# Interface swaps in a minibinder against a Bacteroidota lipopolysaccharide-assembly protein

Target, a lipopolysaccharide-assembly protein from Bacteroidota: MLLIATSCSVKYSFTGASISPDIKTFSVAYIDNQAPTKQATLSDVFTEGLKEKLRTGTGLSMVTSFGDLQFEGAIVEYATNYLGVTASQQAASNRLTITVKILFTNTKEPTKNFEKRFSRYYDFDATQNLSTIETAAIKQISDQIIEDIFLEAVANW

Starting minibinder, 77 residues: SLLNEVYMLIVELFEKARKLKKKYPKNEEVIELIEAAKEVVEEFQKEEGPSEEELEAYKIAFKAFLKEMDELEKKLQ

Here is the predicted structure of the unmutated complex.
Amino acid sequence: MLLIATSCSVKYSFTGASISPDIKTFSVAYIDNQAPTKQATLSDVFTEGLKEKLRTGTGLSMVTSFGDLQFEGAIVEYATNYLGVTASQQAASNRLTITVKILFTNTKEPTKNFEKRFSRYYDFDATQNLSTIETAAIKQISDQIIEDIFLEAVANW
Amino acid sequence: SLLNEVYMLIVELFEKARKLKKKYPKNEEVIELIEAAKEVVEEFQKEEGPSEEELEAYKIAFKAFLKEMDELEKKLQ
């Protein structure tokens, strides 16, 4: 009860305590859409979202390229799949799945480098057109994937 | 959303675990608690779309870890 109220109203200031003091900058290359289906805004939404999360979450300075931390990658999946129809043919759902492949380089600690796929989805009523919910779904999925990337790159137990 | 709540708990868990580890780096109870929490976080990260029921379970588990870390910190002073 008290924890929920505290979490909702407190702005998180995450200093990136696992980041080496030698790391001062980061760069994010444009995350191009290489999925078979080309959605018009996804690359911009994702790339700008990732930049903002890193700017606010690490306190590092962003540079155009060759940052101390380097994020590169591509969107490799943007797909809608039918999940099923109930026995009564009610409440059928579709699933939008987005997958992003990230190449992360820590130029000061190469053992922390990775190349990894990050995937999240958004389920919606099968009677809705994707175009109706697409902007919200893209934002929600992108934010989730960006959180996953942030944890992987800068979180250390 | 429920998923966002789980992410917020994981961030809190990382911060608390790091503080415990820094203060008591060789304490076996601290090491074991952090490893247990790490295993559950890794399990969550492998799931692309956990159900609402699974998300509630993760939320309960992460809150329990946070409580255990607080209790352990009090014990160790």

The site combines a target helix bearing Gln144, Glu147, Asp148 and Leu151, a tail ending in Trp157, a strand around Arg120 and Tyr121, and a stretch from Tyr12 to Ser18. Initially, the binder's first helix supplies most of the interface, its second helps surround Trp157, and the following loop meets the strand.

All structures and changes in binding here are computed by a model that judges predicted interfaces, not measured. Each round applies swaps to the reference, the best binder so far.

## Round 1: p.Leu3Met/p.Gly49Gln

This pair comes out behind the starting design in the prediction. Binder Leu3 originally rests against target Gln144, while the backbone of binder Gly49 hydrogen-bonds to target Tyr121. Both replacements are longer and flexible, but the variant cannot be placed reliably, so their contacts are unknown.

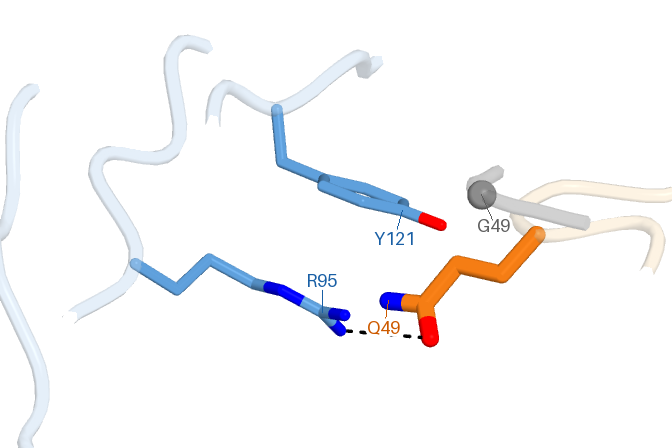
Close-up of p.Gly49Gln, with the old residue in gray, the new side chain in orange and target Arg95 and Tyr121 in blue. In every panel, a dashed line is a polar contact in that particular model; some don't hold up in repeat predictions, and the text doesn't count them.

## Round 2: p.Leu3Asp/p.Gly49Phe

Aspartate and phenylalanine at these positions also come out behind. The first puts a negative charge near the target's acidic helix, and the second adds a bulky ring to the loop beside target Tyr121. Repulsion or crowding is plausible, though there is no dependable pose to confirm either.

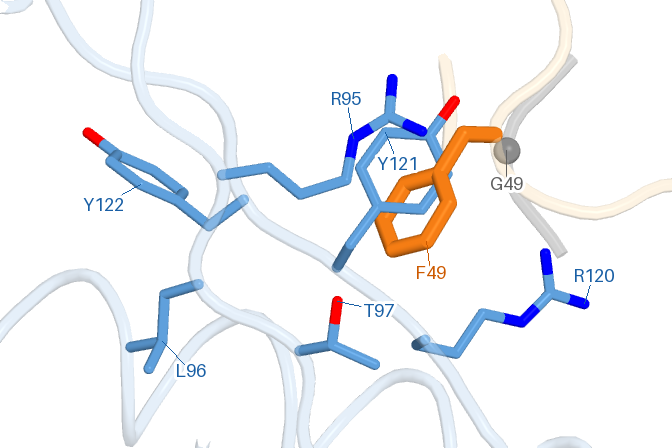
The p.Gly49Phe variant laid onto the earlier pose, near target Arg95, Arg120, Tyr121 and Tyr122.

## Round 3: p.Leu3Gln/p.Glu15Ala/p.Ala37Gly

The prediction puts this trio behind the reference, in which binder Leu3, Glu15 and Ala37 touch target Gln144, Phe14 and Trp157, respectively. Making one side chain polar and trimming the others may weaken packing in several places, but the variant's placement is uncertain.

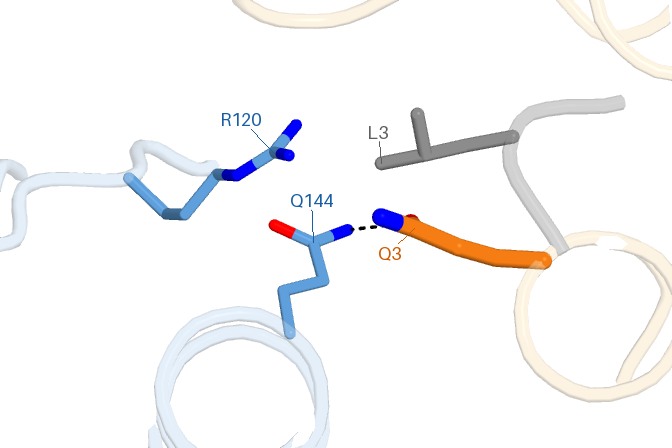
The p.Leu3Gln swap beside target Arg120 and Gln144.

## Round 4: p.Phe14Tyr/p.Val41Ala/p.Glu48Asp

Together these swaps come out behind. Binder Phe14 and Val41 both lie against target Trp157, and binder Glu48 against target Ser119 and Tyr121. An added hydroxyl and two shortened side chains might fit these surfaces less well, although the model settles on no clear arrangement.

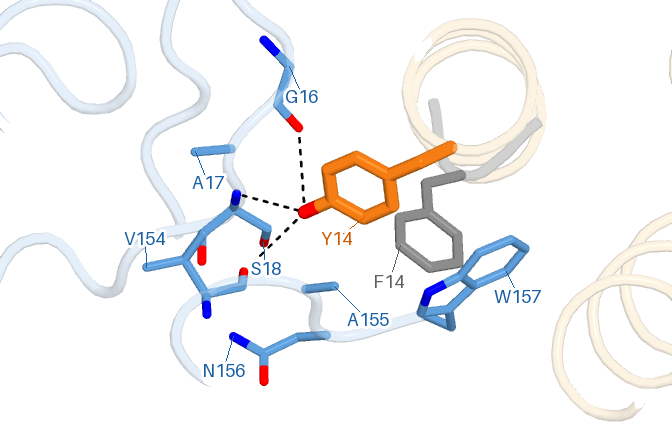
View of p.Phe14Tyr with target Ser18, Ala155, Asn156 and Trp157.

## Round 5: p.Ala37Met/p.Glu48Asp

This variant finishes behind in the prediction, and the starting design remains the reference. Methionine needs more room than binder Ala37 occupies beside target Trp157, while aspartate keeps the charge of binder Glu48 with less reach toward the strand. No trustworthy pose emerges, and neither swap can be singled out.

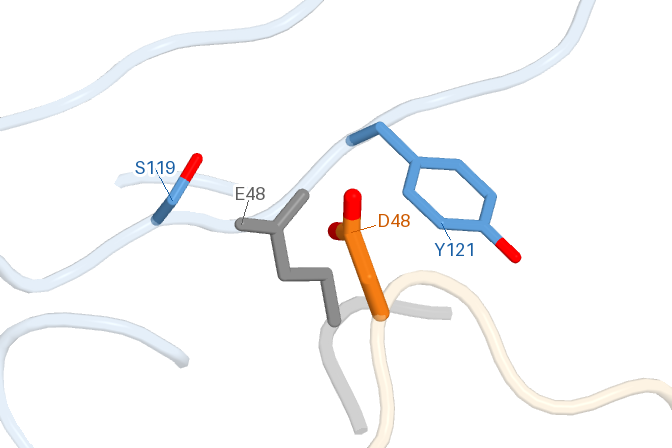
The p.Glu48Asp variant overlaid on the earlier pose, beside target Ser119 and Tyr121.

## Round 6: p.Val11Leu/p.Phe14Leu/p.Gly49Gln

These swaps come out ahead in the prediction and form the new reference. Binder Val11 only grazes target Phe14 and Leu151, whereas the longer Leu11 packs against target Phe150. Binder Leu14 keeps the contacts with target Ala155 and Trp157, and binder Gln49 leans on target Tyr121 in place of glycine's hydrogen bond. The pose shifts, and binder Gln45 meets target Leu151.

Better hydrophobic filling is a reasonable explanation, though no swap is isolated. Gln49 also appears in round 1, so an unsuccessful combination need not rule out its members.

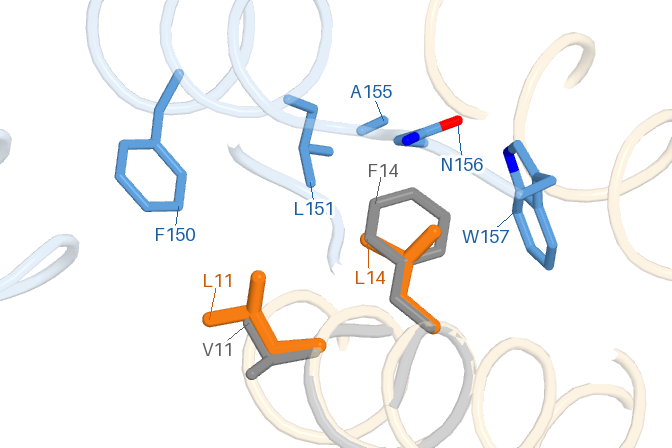
The p.Phe14Leu/p.Val11Leu swaps near target Phe150, Leu151 and Trp157, with the old binder laid onto the new pose.

## Round 7: p.Met8Gln/p.Leu13Ala

The pair comes out about level and is not kept. Binder Met8 has no stable partner in the current pose, and Gln8 merely brushes target Tyr12. Shortening binder Leu13 removes its contact with target Trp157, while binder Gln45 gains a hydrogen bond to target Glu152. The loss and gain may offset each other.

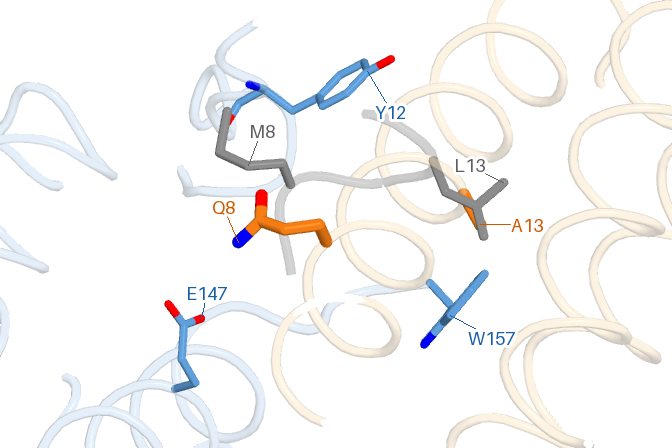
View of p.Met8Gln/p.Leu13Ala with target Tyr12, Glu147 and Trp157.

## Round 8: p.Met8Gln/p.Ala37Gly/p.Glu48Gly

The prediction is roughly a tie, so the reference stands. Binder Gln8 skims target Tyr12, and binder Gly37 gives up most of alanine's contact with target Trp157. In a shifted pose, the backbone at binder position 48 bonds to target Gln144 instead of Arg120, and binder Gln49 bonds to the backbone of target Asp123. Possibly cancelling any benefit, binder Lys21 loses its bond to the Trp157 backbone and binder Gln45 leaves target Leu151.

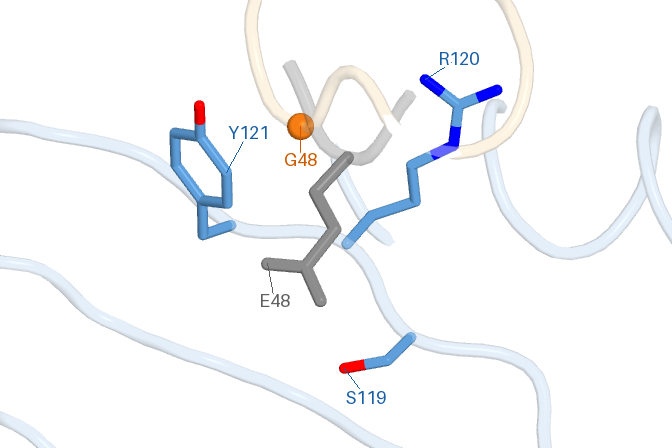
The p.Glu48Gly swap alongside target Ser119, Arg120 and Tyr121.

## Round 9: p.Leu14Val/p.Glu39Lys

Coming out neither ahead nor behind, these swaps are dropped. Binder Val14 retains leucine's contacts with target Ala155 and Trp157 and adds Asn156, suggesting that the tail tolerates a smaller hydrophobic partner. Binder position 39 stays off the interface with either charge.

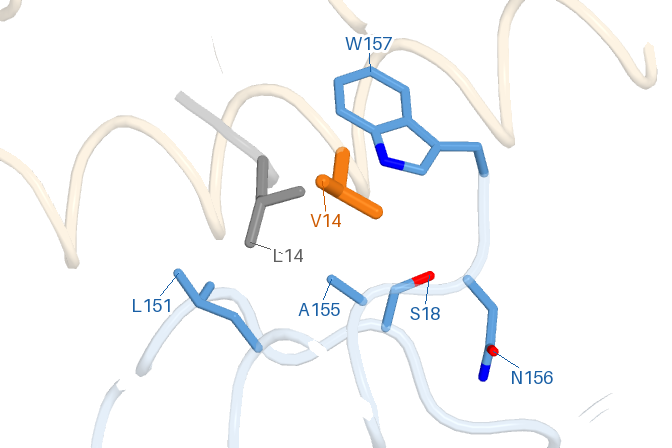
Close-up of p.Leu14Val among target Leu151, Ala155, Asn156 and Trp157.

## Round 10: p.Lys22Arg/p.Phe65Tyr

This design draws about level with the reference, which stays. Both swaps are conservative, preserving a positive charge in the binder's first helix and an aromatic ring in its third. Neither position holds a lasting target contact before or after, which probably explains the result.

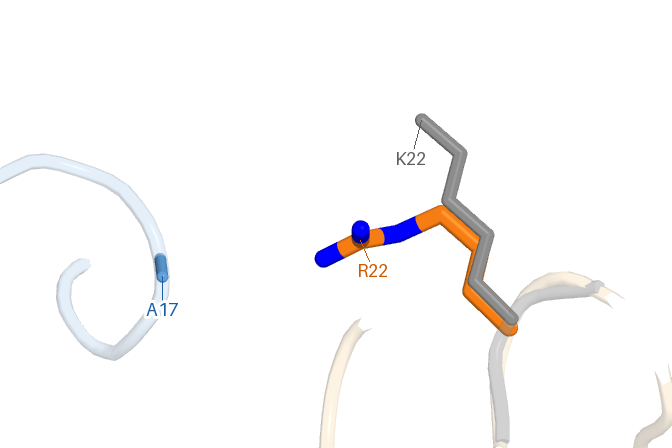
The p.Lys22Arg swap and target Ala17, with the old binder superposed on the new pose.

## Round 11: p.Tyr7Phe/p.Met8Gln

Here the variant comes out ahead in the prediction, and both swaps carry forward. Binder Tyr7 hydrogen-bonds to target Asp148 and the Gln144 backbone. Lacking the hydroxyl, Phe7 gives up those bonds but stays against target Glu147 and Leu151 and also packs against Asp148. The pose moves, binder Gln8 settles on target Tyr12, and binder Gln45 bonds to target Glu152.

The ring may matter more than its hydroxyl, since a buried polar group must repay the cost of shedding water. Gln8's new contact could also contribute.

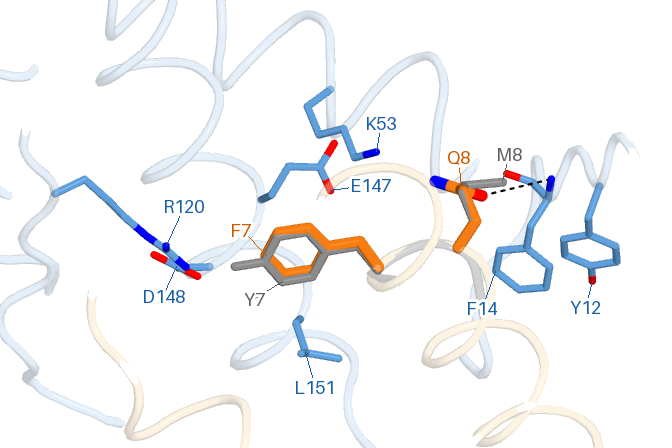
The p.Tyr7Phe/p.Met8Gln swaps near target Tyr12, Glu147, Asp148 and Leu151, with the old binder laid onto the new pose.

## Round 12: p.Leu11Val/p.Gln49Asp

This pair falls far behind in the prediction. In the reference, binder Leu11 sits against target Phe14 and Phe150, while binder Gln49 lies on target Tyr121 and bonds to its backbone. Valine has less reach toward the rings, and aspartate's charged side chain cannot donate a hydrogen bond as glutamine's can. Either could matter, but the new complex is too uncertain to tell.

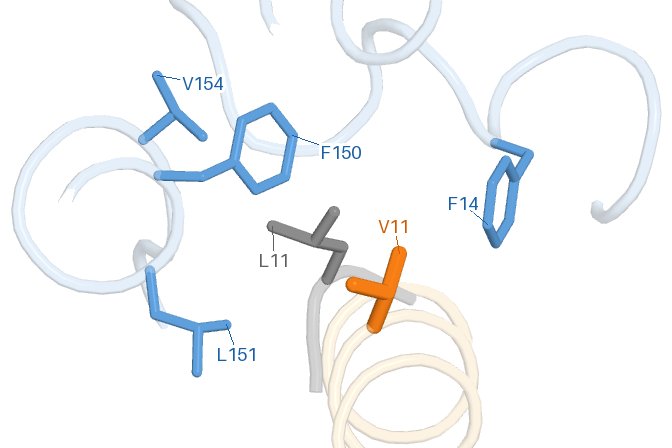
View of p.Leu11Val with target Phe14, Phe150, Leu151 and Val154.

## Round 13: p.Gln8Asp/p.Glu42Arg/p.Glu48Asp

With these swaps the design comes out far behind. Beforehand, binder Gln8 touches target Tyr12, binder Glu42 has no regular partner, and binder Glu48 rests on target Tyr121 while its backbone bonds to target Arg120. No reliable binding mode is found afterward. Asp48 has now appeared in three losing combinations, which casts suspicion on it without isolating it.

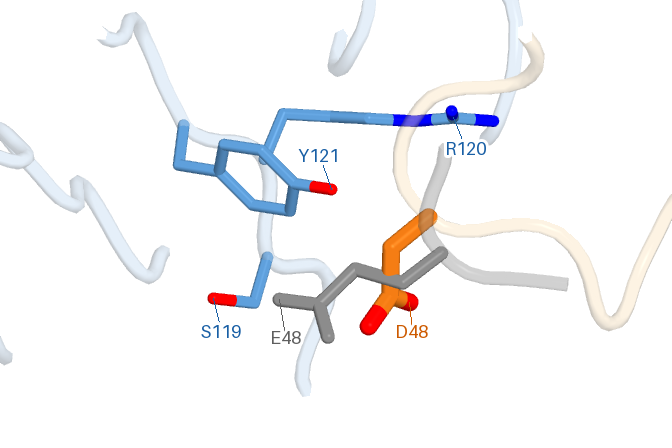
The p.Glu48Asp swap next to target Ser119, Arg120 and Tyr121.

## Round 14: p.Leu13Lys/p.Glu47Ala/p.Glu48Lys

The prediction leaves this set far behind, and the round 11 reference holds. Lysine introduces a charge where binder Leu13 meets target Trp157. The binder loop also loses Glu47, which grazes target Arg120, and turns positive at position 48, whose backbone bonds to that arginine. Repulsion is plausible, but the variant's contacts cannot be established.

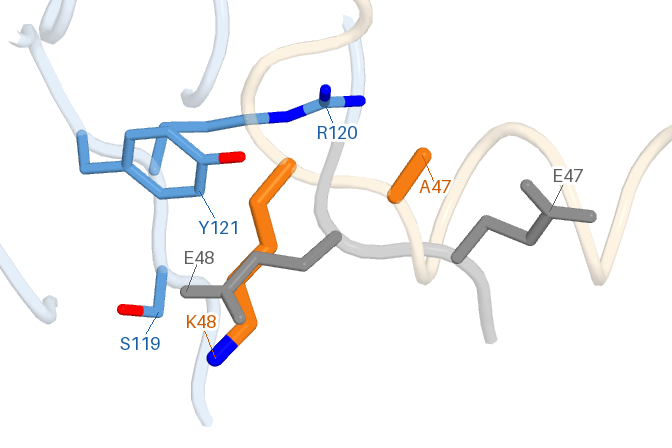
Close-up of p.Glu48Lys/p.Glu47Ala with target Ser119, Arg120 and Tyr121.

## Round 15: p.Leu14Met/p.Phe44Tyr/p.Glu48Gly

This combination comes out ahead and becomes the reference. Binder Met14 extends leucine's contacts with target Ala155 and Trp157 to Leu151 and Asn156. Binder position 44, previously unengaged, bonds to target Arg120 through its backbone rather than its new hydroxyl. Binder Gly48 exchanges glutamate's Arg120 bond and Tyr121 packing for backbone bonds to target Tyr121, Gln140 and Gln144.

As the pose adjusts, binder Phe7 trades target Asp148 for Lys53 and Phe150, and binder Leu11 gains target Leu151. Binder Leu3 and Arg18 lose their packing against target Gln144 and Asn156, respectively. Glycine may let the loop approach more closely, but the tie in round 8 suggests that any benefit depends on context.

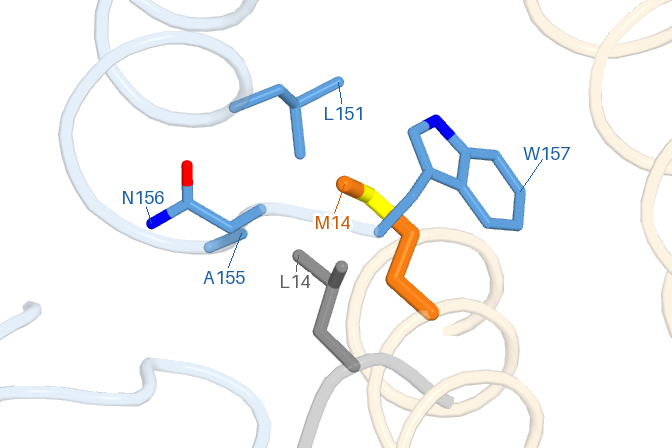
The p.Leu14Met swap among target Leu151, Ala155, Asn156 and Trp157.

## Round 16: p.Leu3Met/p.Leu13Ala

The pair moves ahead in the prediction and is kept. Binder Leu3 hardly reaches target Gln144 and Glu147, whereas Met3 lies along both and Asp143. Binder Ala13 retains only a faint contact with target Trp157, and binder Gln49 gains target Gln140. Methionine's reach plausibly outweighs the packing lost at position 13. Its different fate in round 1 may reflect the earlier pose or the accompanying swap.

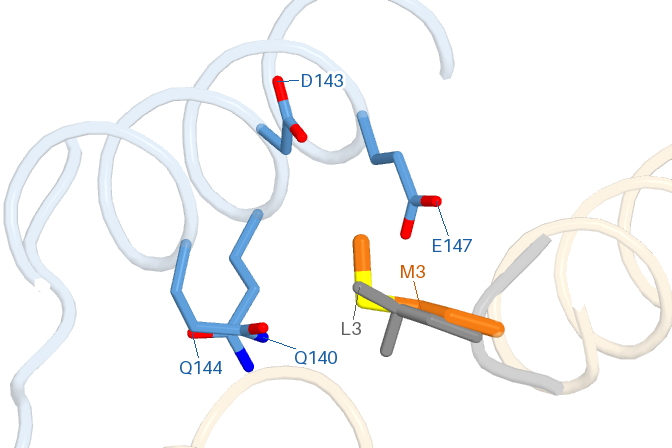
View of p.Leu3Met with target Gln140, Asp143, Gln144 and Glu147.

## The resulting design

The round 16 design is the best overall, with a confidently modelled interface, and comes out far ahead of the start in the prediction. It carries p.Leu3Met/p.Tyr7Phe/p.Met8Gln/p.Val11Leu/p.Leu13Ala/p.Phe14Met/p.Phe44Tyr/p.Glu48Gly/p.Gly49Gln.

Final sequence: SLMNEVFQLILEAMEKARKLKKKYPKNEEVIELIEAAKEVVEEYQKEGQPSEEELEAYKIAFKAFLKEMDELEKKLQ

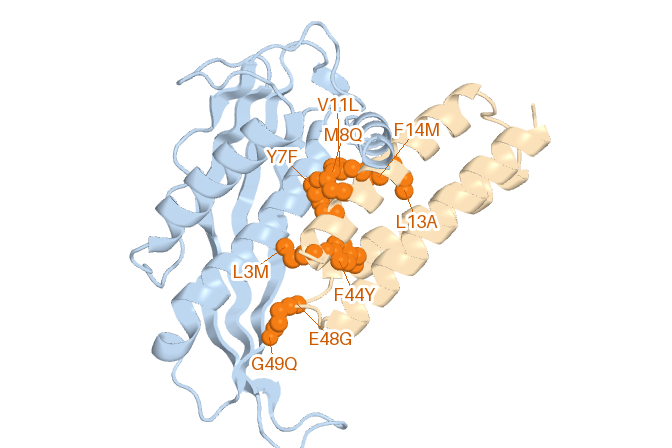
The whole final complex, with the target pale blue, the binder pale orange and side chains that differ from the start as orange spheres.

## What this target wants from a binder

The predictions favor a hydrophobic stripe on the binder's first helix: a long methionine at 3 along target Asp143, Gln144 and Glu147, phenylalanine at 7 and leucine at 11 over target Phe150 and Leu151, and a flexible nonpolar residue at 14 against the tail. Target Trp157 is surrounded by binder Met14, Ala17, Arg18, Ala37, Lys38 and Val41, with Lys21 bonding to its backbone. Binder position 13 can be small.

At the strand, they favor backbone hydrogen bonds, from binder positions 44, 45 and 47 to target Arg120 and from a glycine at 48 to target Tyr121. Glutamines suit binder positions 45 and 49, bonding to target Asp148 and the Asp123 backbone, respectively.

The predictions disfavor combinations that put aspartate at binder position 3, 8, 48 or 49, phenylalanine at 49, methionine at 37 or lysine at 13 and 48, or that shorten 11 or 41. Every swap is tested alongside others, so these preferences are inferences from groups of changes.